# Designing a minibinder for a phage N-6-adenine-methyltransferase

The target, a phage N-6-adenine-methyltransferase sequence from an Alteromonadaceae bacterium: MANDLWETPAEVFAFYDNQFSFVLDAAASSLNAKCDLYLTEEDDALTKDWAEIVKRNTANTPYTNWVWLNCPYSNPLPWVDKAIETMENGVGVFMLLNNDTSPKWFAKGLTSLSEVHFFISNLEDKSNYVNGRIQFINSETKKPVKSNNKPQCGLVFNPNKSDSINTQYLVLDRVMKVGKLLLGEAA

The starting binder, our first reference: MFKRDLSDEEFKERLKKIFKVFKEMFGVSEEDIERNVKEAFEDGKNQEDRYKLFRELIQLLAQ

This is the structural model for those sequences.
Amino acid sequence: MANDLWETPAEVFAFYDNQFSFVLDAAASSLNAKCDLYLTEEDDALTKDWAEIVKRNTANTPYTNWVWLNCPYSNPLPWVDKAIETMENGVGVFMLLNNDTSPKWFAKGLTSLSEVHFFISNLEDKSNYVNGRIQFINSETKKPVKSNNKPQCGLVFNPNKSDSINTQYLVLDRVMKVGKLLLGEAA
Amino acid sequence: MFKRDLSDEEFKERLKKIFKVFKEMFGVSEEDIERNVKEAFEDGKNQEDRYKLFRELIQLLAQ
Repeated sequence: MANDLWETPAEVFAFYDNQFSFVLDAAASSLNAKCDLYLTEEDDALTKDWAEIVKRNTANTPYTNWVWLNCPYSNPLPWVDKAIETMENGVGVFMLLNNDTSPKWFAKGLTSLSEVHFFISNLEDKSNYVNGRIQFINSETKKPVKSNNKPQCGLVFNPNKSDSINTQYLVLDRVMKVGKLLLGEAA
Repeated sequence: MFKRDLSDEEFKERLKKIFKVFKEMFGVSEEDIERNVKEAFEDGKNQEDRYKLFRELIQLLAQ
């Protein structure tokens, strides 16, 4: 995320949390953190041992020991390097970044990724059309941030790696609906 | 301490949660939910397979 006020929609987070069960939000603020355990800019998150932090705290997590990562997008390569390091130490990372396959950081990610998720539009017309760009939330107002004009992709760094990278195309409208239903399934 | 594995009961409850989403999205019947949970439970012989199954099912809902 580009600043302290941009928050991943709860529905997107729930969609992935029900798959990976996140323990650590590695690039957050007290305003936008998605996990009880999080690292901020003041913590110098890139200097911390994420795998050790997760392993130390996993006794409270019955399902998995994954890291949620929505880093600043201006300089992704150090964050991709850190995701790879964390995965190599046995802890999974799910990462959001711009959907851009051309720069060095994407090529670097491909050396270690298990999955790439691209978010696409639905095939509806007119009032039912929903495009594939994530609408991040302003953490103070709890309303959509109007300035996000870039699509994202999801990068999965699974320490139980496979021989190939699985590419998934996910309809963002459905991601949001599934996430909402998963949040509402209290009983 | 240790990462705690899903019990069989926790695994079944999570599967029921996911298949209820299939019902809401696609109209899967209650009988189909019961059958699919039983079949999916048989596929989740270890924790890695259980989490792989959650990923496959949840991603399928959004494809």

Every structure here is modeled, and every effect on binding is a prediction, not a measurement.

## Variant 1

We put valine in place of the binder's Leu6, leucine for Arg14, methionine for Tyr51 and glutamate for Ala62. On the target, Leu6 grazes Pro62, Arg14 hydrogen-bonds to Asn18's backbone, Tyr51 meets Thr64, and Ala62 nestles among Phe15, Leu170, Arg174 and Val175.

Predicted affinity is far lower, and no reliable pose emerges. One suspect is glutamate, a charge pushed into a largely hydrophobic pocket.

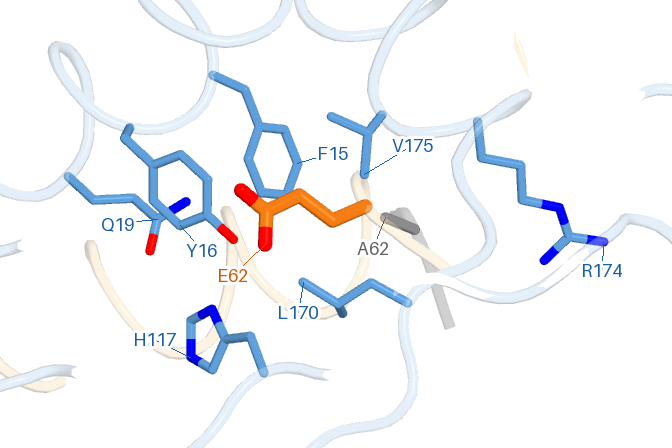
Glutamate replacing Ala62, overlaid on the earlier pose near Phe15, Leu170 and Val175, with the old side chain gray, the new orange and target residues blue. Dashes in these pictures mark polar contacts in a single prediction; the description keeps to bonds found in a majority of the models.

## Variant 2

Next, phenylalanine replaces Lys17, glutamate replaces Ile58, and tryptophan replaces both Glu24 and Gln63. Lys17 and Gln63 hydrogen-bond to the target's Asn18 and Gln168, respectively; Glu24 touches its Leu181, and Ile58 its Phe15, Asn18 and Gln19.

This comes out far behind in the prediction, with no dependable placement. Charging Ile58's hydrophobic contact may hurt, as may the bulky rings.

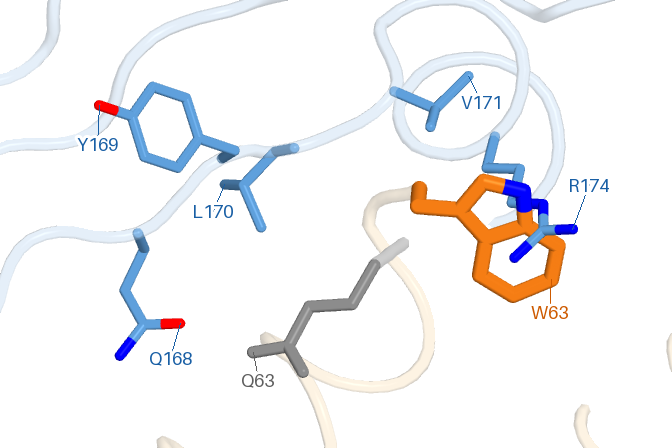
Tryptophan replacing Gln63, overlaid on the earlier pose beside the target's Gln168 and Arg174.

## Variant 3

Now take leucine in place of Lys3 and Met25, tyrosine for Val21 and threonine for Phe54. Lys3 hydrogen-bonds to the target's Tyr63 backbone, and Phe54 brushes its Asn18 and Gln19. Val21 and Met25 lie against the target helix bearing Val178 and Leu181.

The predicted affinity is much lower. The binder shifts, neither leucine holds a contact, and Tyr21 keeps only Leu181. Perhaps tyrosine is too large to fit between the helices.

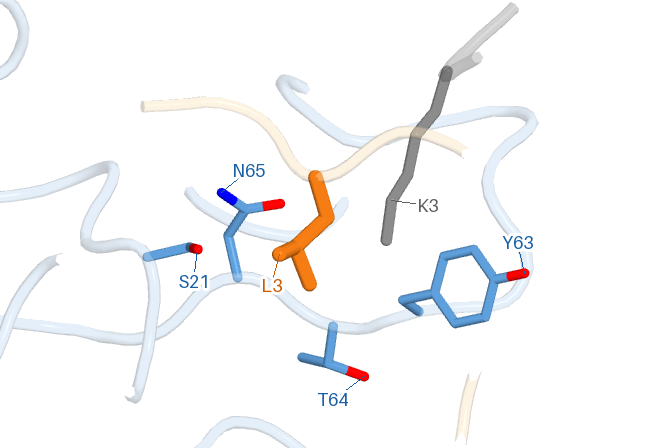
Leucine replacing Lys3 near the target's Tyr63 and Thr64, with the old binder overlaid on the new pose.

## Variant 4

Here glutamine stands in for Met25, which touches the target's Arg174, Val178 and Leu181, and leucine for Ala62, in the pocket by its Phe15.

The pair falls far behind in the prediction, and the pose is uncertain. Leucine may overfill the pocket, or polar glutamine may suit the hydrophobic helix face poorly.

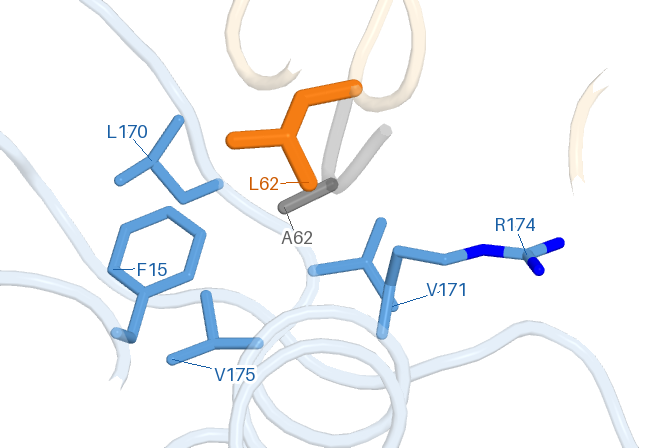
Leucine replacing Ala62 among the target's Phe15, Leu170, Arg174 and Val175.

## Variant 5

We try tyrosine in place of Phe2, isoleucine for Arg14, and alanine for Glu48 and Ile58. On the target, Phe2 skims Ala59, Arg14 bonds to Asn18, Glu48 meets Asn160, and Ile58 covers Phe15, Asn18 and Gln19.

Again, predicted affinity is far lower. Tyr2 finds the target's Thr58 and Ala48 its Tyr63, but Ile14 makes no hydrogen bond and Ala58 loses Asn18. A weakened hold around that asparagine is a plausible cause.

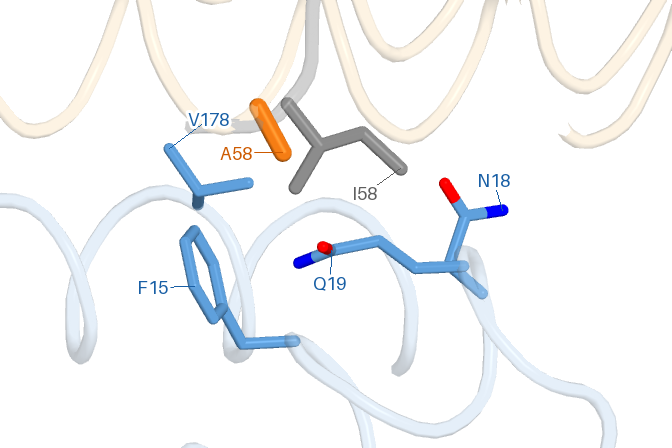
Alanine replacing Ile58 opposite the target's Phe15, Asn18 and Gln19.

## Variant 6

Consider tyrosine in place of Asp5, which grazes the target's Pro62, and leucine in place of Met25, against its Arg174, Val178 and Leu181.

This variant comes out ahead in the prediction and becomes the reference. Leu25 retains only Leu181, but the backbones of Tyr5 and Arg4 now hydrogen-bond to the target's Tyr63, and Lys17 bonds to its Leu182 backbone. These bonds may help, though neither mutation can be credited alone.

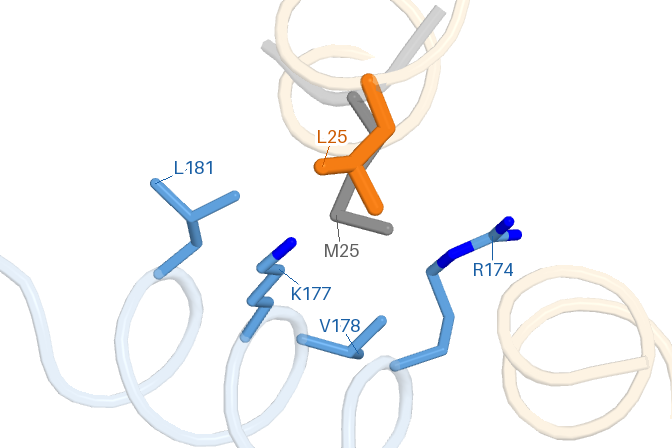
Leucine replacing Met25 beside the target's Arg174, Val178 and Leu181.

## Variant 7

Glycine takes the place of Arg4, which leans on and bonds to the target's Tyr63, and arginine that of Tyr51, now touching its Ser21.

Predicted affinity is essentially unchanged, so the reference stays. Gly4 hardly reaches Tyr63, but Arg51 settles against it, possibly compensating: arginine is well suited to aromatic partners.

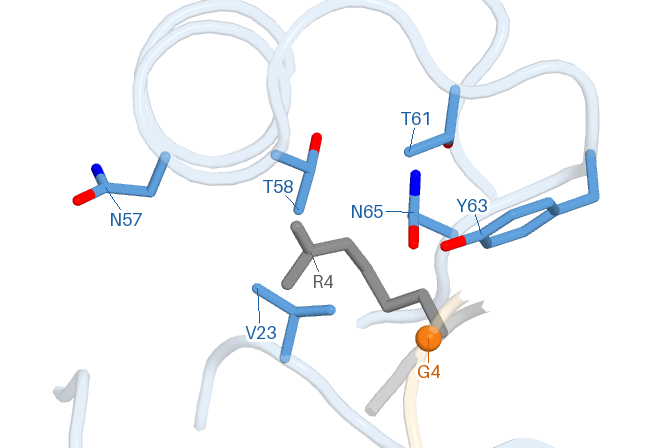
Glycine replacing Arg4 near the target's Thr61 and Tyr63.

## Variant 8

We introduce methionine in place of Phe2, aspartate for Arg4, glutamine for Phe26 and proline for Glu48. On the target, Phe2 brushes Ser21 and Val23, Arg4 holds Tyr63, Phe26 skims Arg174, and Glu48 hydrogen-bonds to Thr64.

The prediction puts this level with the reference, which we keep. Met2 makes no lasting contact, Asp4 meets the target's Ala59, and Pro48 its Tyr63. The lost hydrogen bonds to this loop seem dispensable.

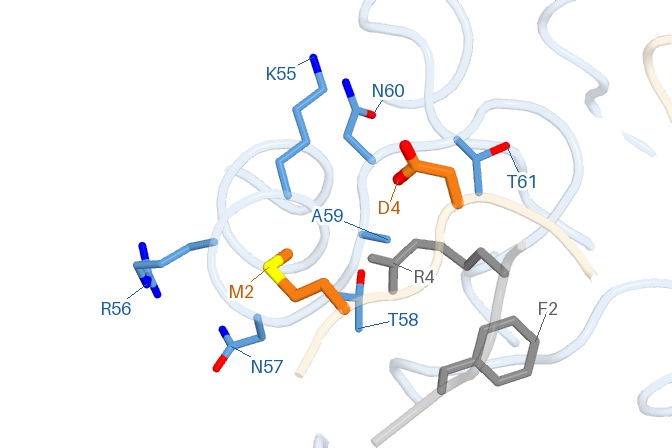
Aspartate replacing Arg4 and methionine replacing Phe2 near the target's Thr58 and Ala59, with the old binder overlaid on the new pose.

## Variant 9

This time proline replaces Phe2, methionine Arg14, isoleucine Phe54 and alanine Arg55. Both phenylalanines touch the target lightly, while Arg14 bonds to its Asn18 backbone and Arg55 lies across its Gln19 and Phe20.

Predicted affinity is lower. Met14 makes no hydrogen bond, Ala55 keeps only Gln19, and the bonds to the target's Tyr63 disappear. Losing either arginine could contribute.

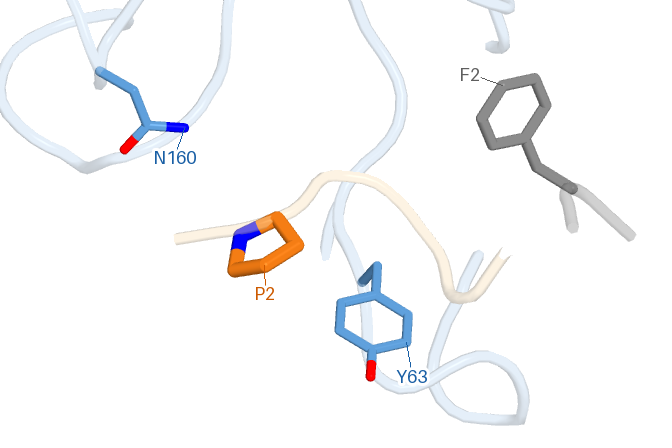
Proline replacing Phe2, with the target's Tyr63 and Asn160 drawn and the old binder overlaid on the new pose.

## Variant 10

We revisit glycine in place of Arg4 and arginine for Tyr51, adding serine for Lys20 and alanine for Ile33. Arg4 holds the target's Tyr63 and Tyr51 its Ser21; the other two have no persistent partner there.

Predicted affinity is higher, and all four mutations enter the reference. Arg51 again meets Tyr63, Phe2's backbone bonds to Ser21, and Tyr5 and Gln47 reach the target's Pro62. Comparison with variant 7 points to Ser20, Ala33 or both, yet neither engages the target, so their own contacts offer no explanation.

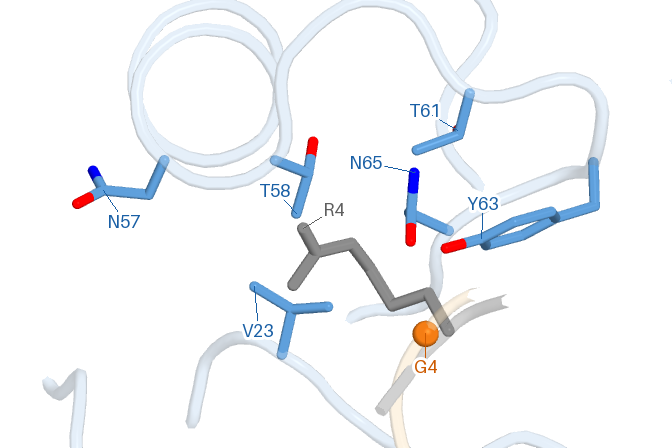
Glycine replacing Arg4 beside the target's Thr61, Tyr63 and Asn65.

## Variant 11

Now we have just isoleucine in place of Phe54 and alanine in place of Arg55. The first grazes the target's Asn18 and Gln19; the second spans its Gln19 and Phe20.

The variant comes out behind in the prediction. Ala55 loses Phe20, the pose moves, and Phe2 leaves the target's Ser21. Arginine's reach may matter, or Phe54 may brace the binder's fold.

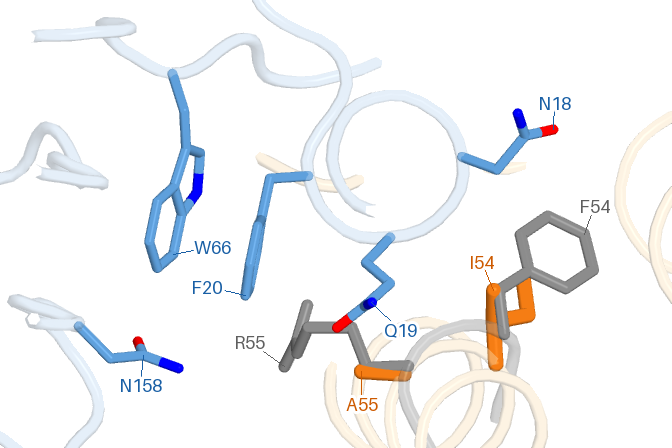
Alanine replacing Arg55 and isoleucine replacing Phe54 near the target's Asn18, Gln19 and Phe20.

## Variant 12

Take histidine in place of Arg14, asparagine for Lys17, methionine for Gln59 and valine for Ala62. On the target, Arg14 bonds to Asn18, Lys17 touches Leu182 and Glu185, Gln59 bonds to Gln19 and Glu115, and Ala62 occupies the pocket.

We get a far lower predicted affinity. His14 and Asn17 both bond to Glu185, and Val62 preserves alanine's contacts. Met59 gains hydrophobic neighbors but gives up glutamine's hydrogen bonds, which may be costly, as may crowding by valine.

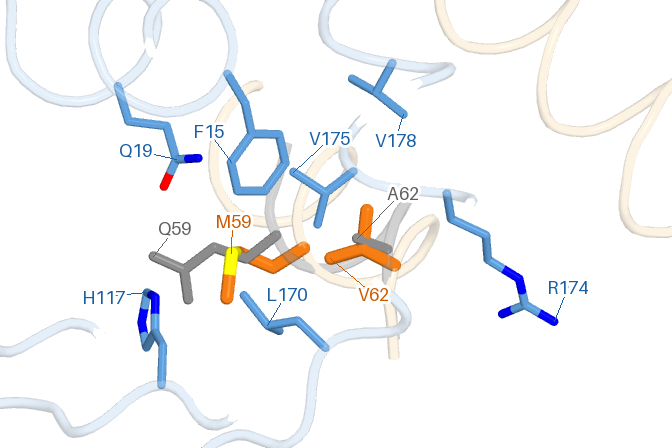
Valine replacing Ala62 and methionine replacing Gln59 near the target's Phe15, Gln19, His117 and Leu170.

## Variant 13

Alanine goes in place of Asp43, and asparagine in place of Glu56. Neither original residue consistently touches the target.

Predicted affinity holds steady, and so does the reference. The replacements also stay clear, which likely explains it, although Lys3 gains a salt bridge to the target's Asp17.

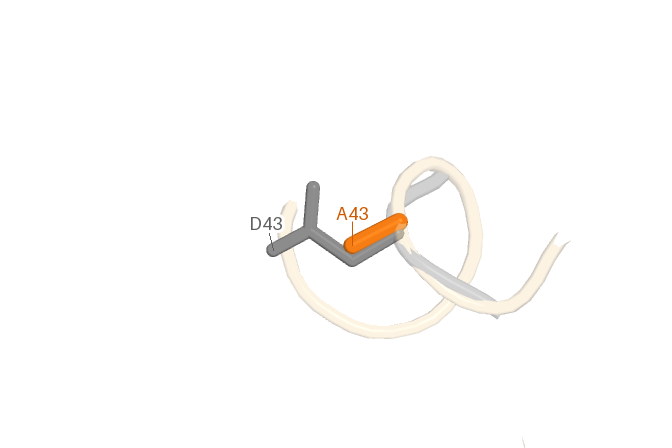
Alanine replacing Asp43, with no target residue close enough to draw.

## Variant 14

We put proline in place of Phe2, which contacts the target's Asn18 and Ser21, and isoleucine in place of Val21, which contacts its Val178 and Leu181.

The prediction is about even, leaving the reference in place. Pro2 moves to the target's Thr61, and Ile21 trades Val178 for Leu182, apparently a comparable hydrophobic contact.

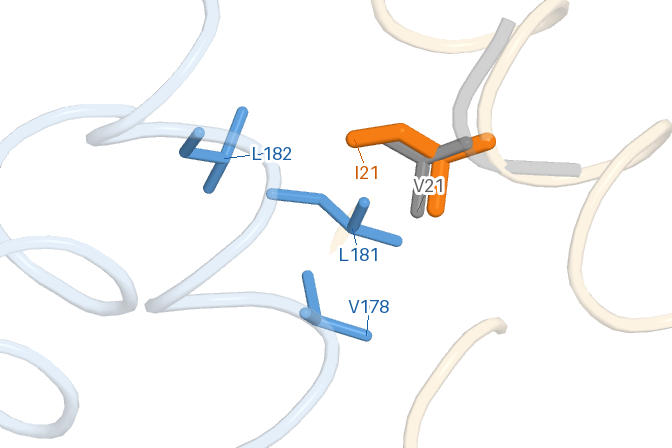
Isoleucine replacing Val21 against the target's Val178, Leu181 and Leu182.

## Variant 15

Here is arginine in place of Lys3, which skims the target's Ser21 and Phe22, with isoleucine again in place of Val21, beside its Val178 and Leu181.

There is no real change in predicted affinity. Ile21 repeats its trade, and Arg3 gains a salt bridge to the target's Asp17 and a bond to its Phe22 backbone. Competition from water may limit their value.

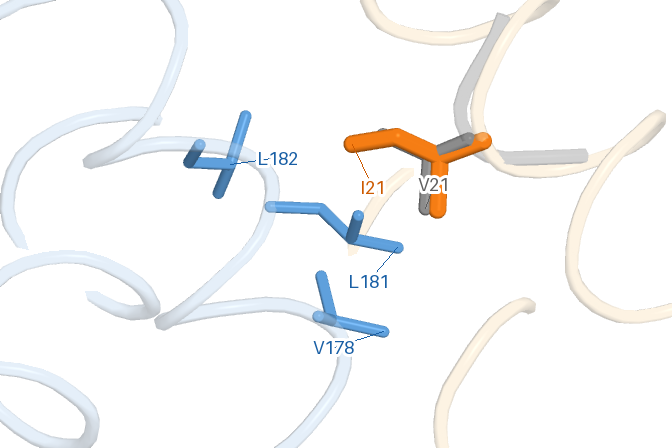
Isoleucine replacing Val21, facing the target's Val178, Leu181 and Leu182.

## What this target asks of a binder

The best design is variant 10, ahead of the start in a confidently modeled pose. It carries Gly4, Tyr5, Ser20, Leu25, Ala33 and Arg51.

Its sequence: MFKGYLSDEEFKERLKKIFSVFKELFGVSEEDAERNVKEAFEDGKNQEDRRKLFRELIQLLAQ

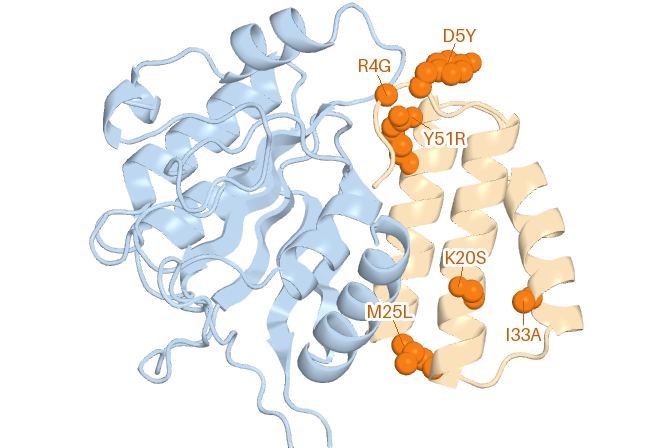
The final complex, with the target pale blue, the binder pale orange and side chains changed from the start as orange spheres.

Mutations always came in groups, so each preference is an inference. The predictions favor small Ala62 in the target's Phe15 pocket, hydrophobic Ile58 nearby, and moderate aliphatic side chains at binder positions 21 and 25, facing the target's Leu181.

Around that core, they favor keeping Arg14 for the target's Asn18, Gln59 for its Gln19 and Glu115, and Lys17 for its Leu182 and Glu185. They also favor Phe54 alongside Arg55, which reaches the target's Phe20. Binder positions 2 to 4 look more forgiving.

The predictions argue against bulk or charge at binder position 62, a charged or shortened side chain at 58, and trading the central hydrogen bonds for hydrophobic contacts.